The starting design is an 80-residue helical minibinder whose third and fourth helices lie against a mostly helical patch of its target, a bacterial DUF1904 domain-containing protein.

Target sequence: MPYLRFKGFDEGFLRKLGPLVVEEFSRVAVVPPEVVKIELLNIVQITATPRSLEIFIFPRDQKKHDAIAATLAGILGRYGYDDVHIFFVLLSPSLYYKEGIPLNNVSWLP

Starting binder sequence: SRERFIDEMIEELAEIGFSDPAEARELIEKLGRSPNWEAFDAVFERDVRAAAERQGLTPEQLEKVGQFLVRGWLRVRDLP

Predicted complex (target, then binder):
Amino acid sequence: MPYLRFKGFDEGFLRKLGPLVVEEFSRVAVVPPEVVKIELLNIVQITATPRSLEIFIFPRDQKKHDAIAATLAGILGRYGYDDVHIFFVLLSPSLYYKEGIPLNNVSWLP
Amino acid sequence: SRERFIDEMIEELAEIGFSDPAEARELIEKLGRSPNWEAFDAVFERDVRAAAERQGLTPEQLEKVGQFLVRGWLRVRDLP
């Protein structure tokens, strides 16, 4: 399910870095790499805004959220992006639909 | 070592389709001197793309080349 939505980044950079981000995110978030979705949002800044990364994910405990954010911040910092604001958008499996059917989280863990 | 790491990169580039080892070494070294993404991207778009086109790489092969080179970039830059 996870979506990683970047704002304020160069498309070429993200296309080249994408596989590394997928690999490290999937490892720390414990999800299959093939479900990790990286998207670039083209935005117009109205006020001065930092680069940002929105992480759409089903809830984890705080320790796991911290580890995910630290991992992604570390990658971006190594490539020179030190002031990236990372925040989570927490979704419920019962409100996430595929082909009109909610995941109903309990049943996808059988 | 740095030299061995670069040799491994050259072998992997050849597997992707970028098969001229002398040209690969020259480009890896040049990219490794890039201090930031903007410098890396300038070398990639000017020199790597041109070399890949001369060697007949497809757009898909060039994308894989770029993804591979970004992963090795900081290692080449930082190895003694």

The binder's third helix presents W37, F40 and F44 around target K16, while its fourth presents Q67, V70, R71, W73 and L74 to a surface that includes target R15, E23 and Y79. All structures and effects on binding described here are computed estimates, plausible but not measured.

The first variant carries W37→Q, at a binder tryptophan that rests on target G12, F13 and K16. With this swap, the binder is expected to bind less tightly. No reliable pose emerges, but glutamine probably cannot replace the broad nonpolar face of the indole ring. W37 stays.

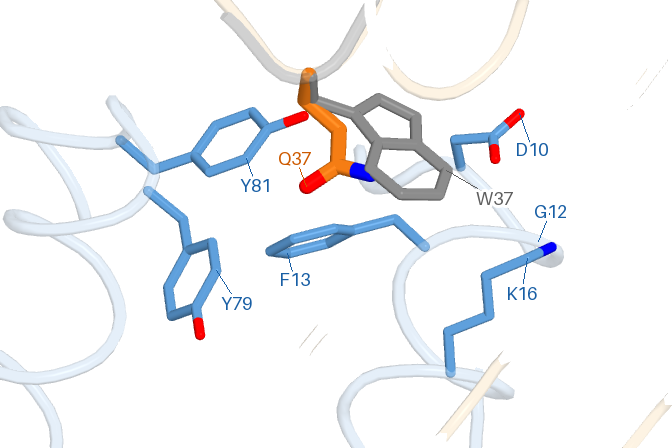
W37→Q overlaid on the earlier pose, with the old side chain gray, the new one orange and target residues, including G12, F13 and K16, blue. In every panel, a dashed line is a polar contact in that particular model; the text follows the consensus of the predictions, so the two can differ.

The next variant pairs S34→A, in a loop and without lasting target contact, with V70→M, where valine touches target K16 and Y79. Predicted binding increases greatly, and both swaps are kept. A34 makes no stable contact either, whereas M70 retains the valine's contacts, including a backbone hydrogen bond to Y79, and adds target F13. The longer, flexible side chain probably fills nonpolar space better, although neither swap is tested alone.

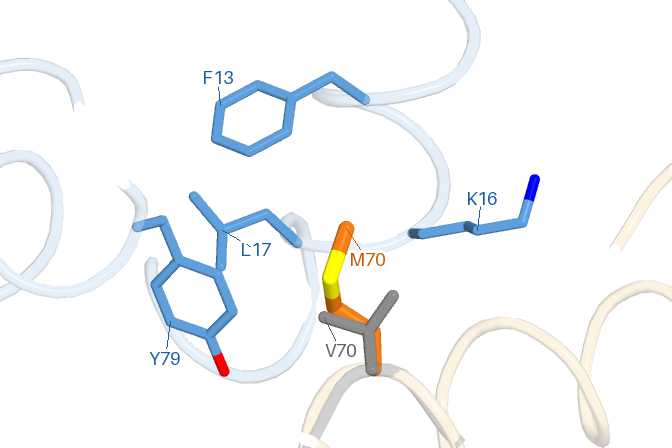
V70→M among target F13, K16, L17 and Y79.

L74→S changes a fourth-helix leucine that lies against target R78 and Y79. Of this variant and the best design so far, the latter is predicted to be much the better binder. S74 touches only Y79, and binder R77 gains a hydrogen bond to the backbone of target R78. That bond apparently cannot make up for the lost nonpolar packing.

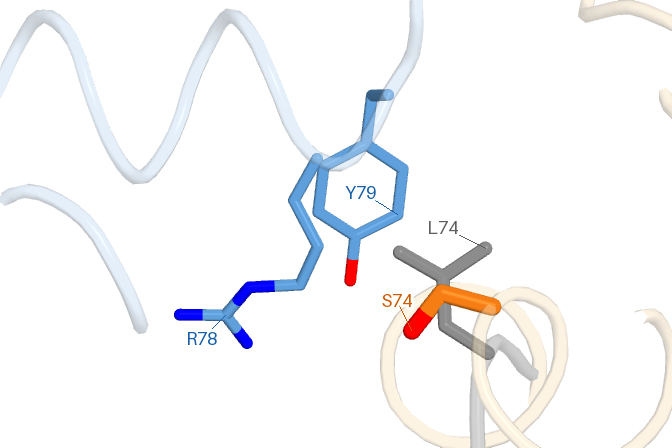
L74→S beside target R78 and Y79.

L74→Q places a longer polar side chain at the same contact with target R78 and Y79. Introducing it sharply lowers the predicted affinity. The model finds no dependable pose; as with serine, a polar group may be a poor substitute for leucine here.

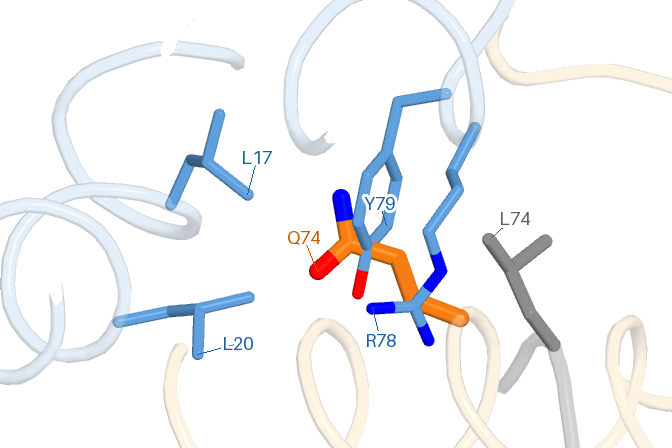
L74→Q overlaid on the earlier pose, near target L17, L20, R78 and Y79.

Another variant combines F40→R, at a contact with target K16, and L74→M, at the contact with R78 and Y79. Should both be made, recognition of the target is expected to deteriorate markedly. The binder's placement is uncertain. Arginine near K16 could bring charge repulsion, but its effect cannot be separated from that of methionine.

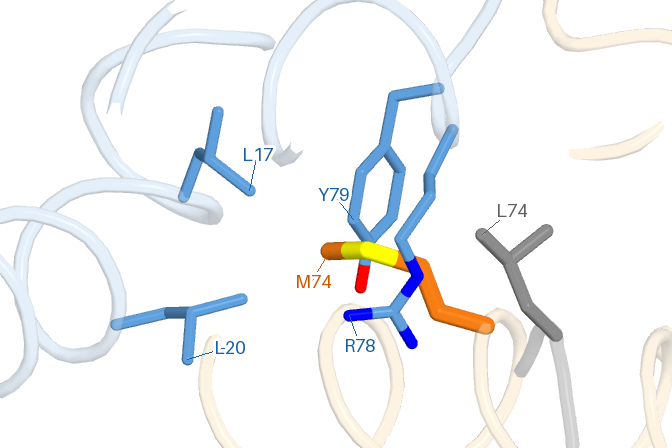
L74→M overlaid on the earlier pose, near target L17, L20, R78 and Y79.

F44→L replaces another ring touching target K16, and comes with L74→Y beside R78 and Y79. With these swaps, the binder is expected to bind far less tightly. L44 still meets K16, though binder F40 no longer does, and Y74 contacts target L20, E24, I75 and R78 while leaving Y79. Reaching more residues need not mean a better fit, and the ring may be shifting the binder.

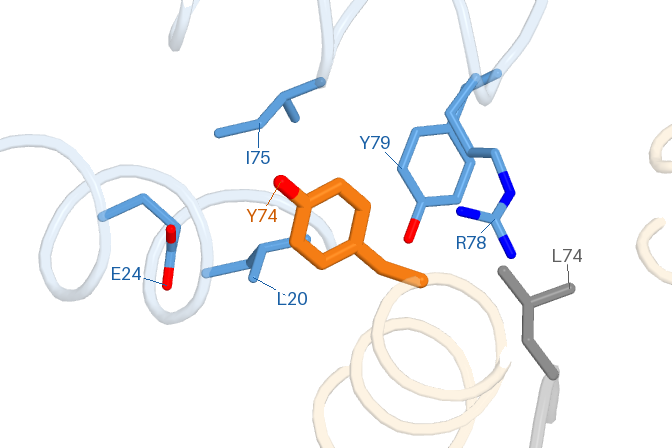
L74→Y with the old binder overlaid on the new pose, among target L20, E24, I75, R78 and Y79.

L74→Y is then made alone, again replacing the leucine against target R78 and Y79. Binding is expected to fall steeply relative to the best design so far. No trustworthy pose results, so contacts offer no explanation, but tyrosine is evidently disfavored in this setting even with F44 intact.

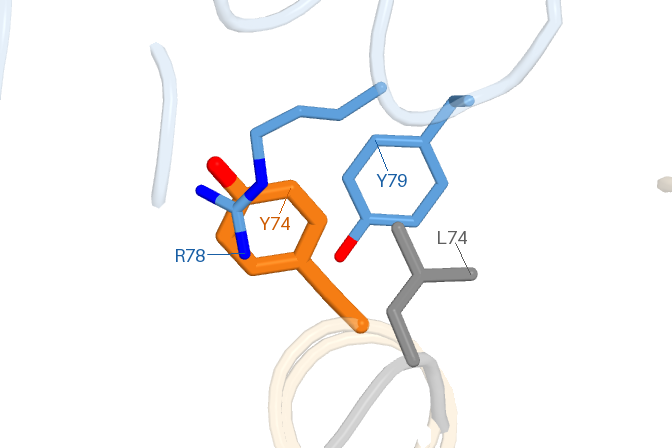
L74→Y overlaid on the earlier pose, beside target R78 and Y79.

F44→E puts an acidic side chain in place of the phenylalanine against target K16. Neither this variant nor the best design so far is predicted to be the clearly better binder, and F44 is retained. E44 still lies against K16, suggesting that the ring is dispensable, perhaps because attraction to the lysine offsets its loss.

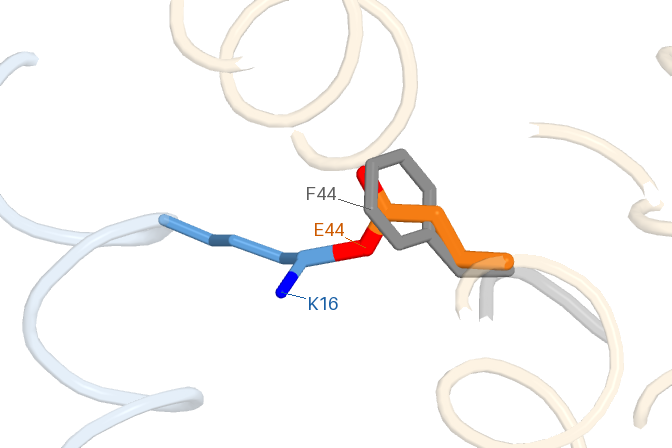
F44→E beside target K16.

F44→V and L74→F together alter the contact with target K16 and that with R78 and Y79. Introducing the pair greatly reduces computed affinity, and the complex has no well-defined arrangement. Valine is a weak helix former and phenylalanine may crowd its neighbors, so either could contribute.

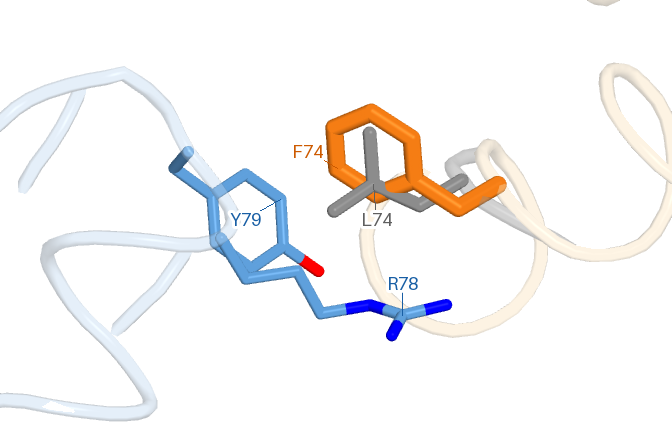
L74→F beside target R78 and Y79.

The next variant joins R71→A, at an arginine that forms a salt bridge with target E23, to L74→F, at the leucine against R78 and Y79. Should these swaps be made, recognition is predicted to worsen severely. The binder cannot be placed reliably. Removing the charge pair is a plausible cost, but its share is not isolated.

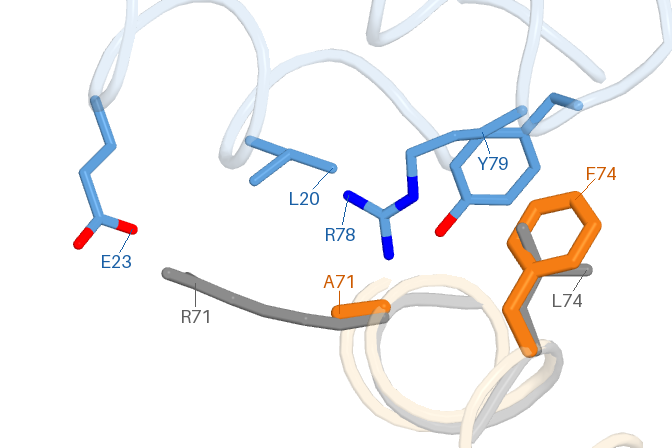
R71→A and L74→F overlaid on the earlier pose, near target L20, E23, R78 and Y79.

Q67→R and M70→R change adjacent turns of the fourth helix. Q67 hydrogen-bonds to the backbone of target R15 and touches K16 and P19, while M70 meets F13, K16 and Y79. With both arginines, the binder is expected to bind much more weakly. No clear pose is obtained; added positive charge probably sits badly near target R15 and K16.

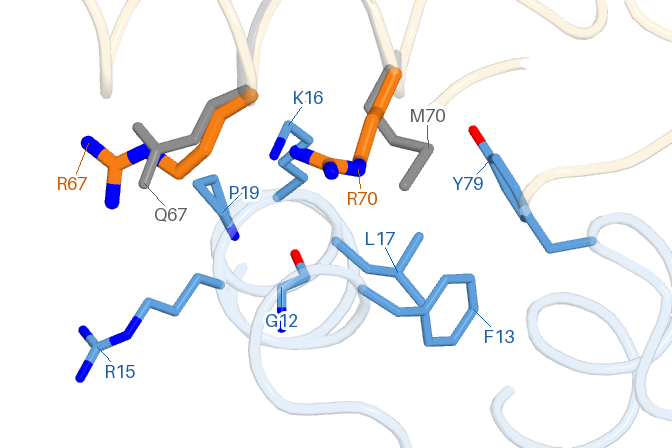
Q67→R and M70→R overlaid on the earlier pose, near target F13, R15, K16, P19 and Y79.

W37→Q and M70→F replace two binder residues that both rest on target F13 and K16. Predicted binding drops far below that of the best design so far, and the pose is unresolved. The glutamine is already unfavorable alone, and a rigid ring may fit poorly where methionine can bend.

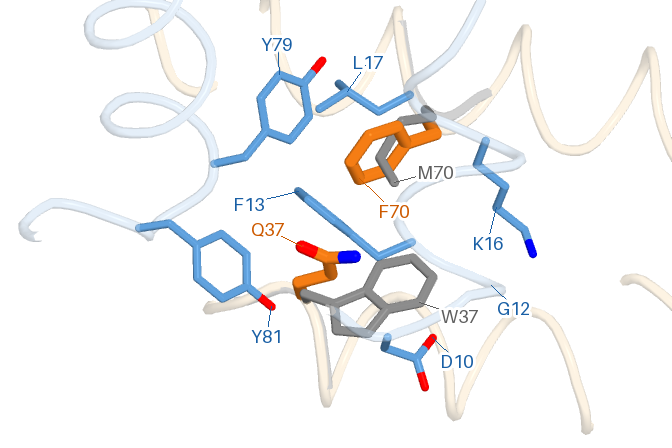
W37→Q and M70→F overlaid on the earlier pose, near target G12, F13, K16 and Y79.

Q67→W alone replaces the glutamine that contacts target R15, K16 and P19. Of the two designs, the best so far is the better predicted binder by a wide margin. The variant has no convincing placement. Tryptophan may be too bulky here, and is unlikely to reproduce the amide's hydrogen bond to the target backbone.

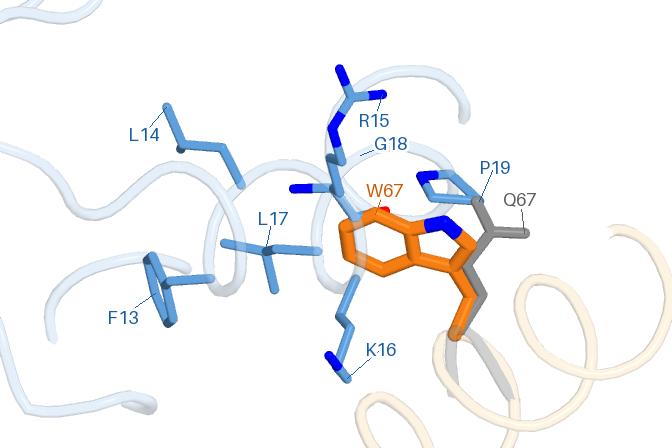
Q67→W overlaid on the earlier pose, along target residues F13 to P19.

F44→I and E45→P fall in the third helix, where F44 leans on target K16 and E45 only grazes it. Introducing them causes a large loss of modelled affinity. No settled pose is found. Proline lacks the backbone NH that helical hydrogen bonding needs and is the likelier cause, although isoleucine may contribute.

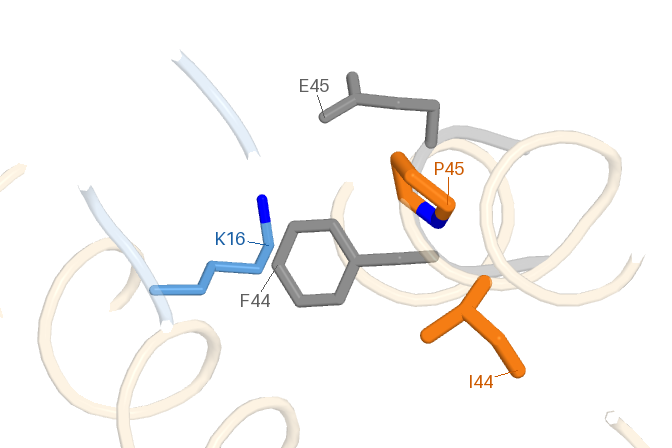
F44→I and E45→P overlaid on the earlier pose, beside target K16.

E63→L changes a fourth-helix glutamate with no persistent target contact. Should it be made, recognition is expected to improve, and the swap is carried forward. L63 lies against target R15, while binder F40 loses its contact with K16. Leucine probably extends the interface by covering the hydrocarbon stem of the arginine.

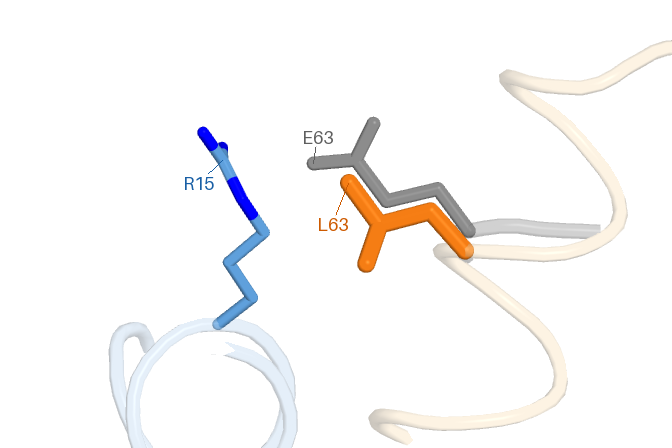
E63→L beside target R15.

W73→A and L74→F change neighboring binder residues, the first touching target Y79 and the second both R78 and Y79. With this pair, the binder is expected to bind more tightly, and both swaps are kept. A73 only brushes R78 and Y79, while F74 settles against target L20, I75 and R78. The backbones of binder G32 and A34 gain hydrogen bonds to R78, and that of W37 bonds to the backbone of Y79. Both earlier variants containing F74 retain W73 and fare much worse, so removing the tryptophan may make room for the new ring and a closer approach. Those variants also differ elsewhere, however, and neither swap is tested alone.

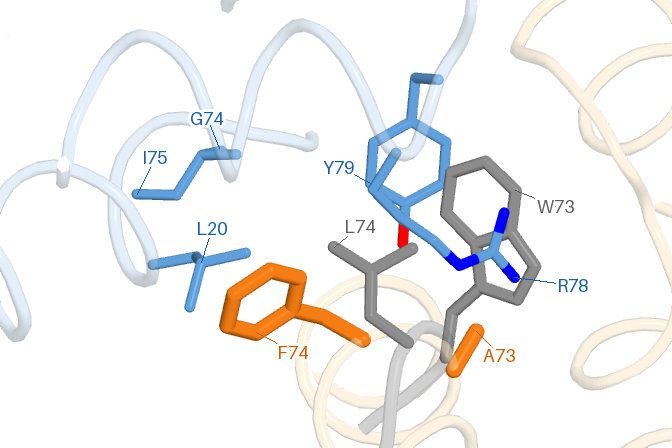
W73→A and L74→F with the old binder overlaid on the new pose, among target L20, I75, R78 and Y79.

The best design overall carries S34→A, E63→L, V70→M, W73→A and L74→F. It is predicted to bind far better than the starting design, and its interface is modelled with confidence.

Final binder sequence: SRERFIDEMIEELAEIGFSDPAEARELIEKLGRAPNWEAFDAVFERDVRAAAERQGLTPEQLLKVGQFLMRGAFRVRDLP

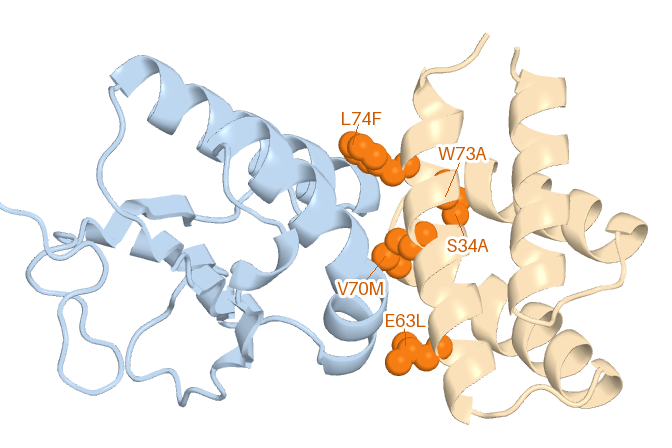
The whole final complex, with the target pale blue, the binder pale orange and side chains that differ from the start as orange spheres.

For this target, the predictions favor nonpolar side chains spread across the helical patch and bordered by polar contacts. Binder position 37 suits tryptophan over target G12, F13, K16 and Y81, and position 70 appears to suit a flexible methionine reaching F13, K16, L17 and Y79. Leucine at 63 covers target R15, and glutamine at 67 hydrogen-bonds to that residue's backbone. Position 74 favors leucine or, better, phenylalanine paired with a small alanine at 73. Binder R71 and R75 complement target E23 and E24 with salt bridges in the final model, while position 44 accepts either phenylalanine or glutamate.

The predictions disfavor glutamine at 37, tryptophan at 67, and serine, glutamine or tyrosine at 74, at least while W73 is present. On the weaker evidence of paired swaps, they also argue against adding arginine near target R15 and K16, removing the salt bridge to E23, and placing proline in the binder's third helix.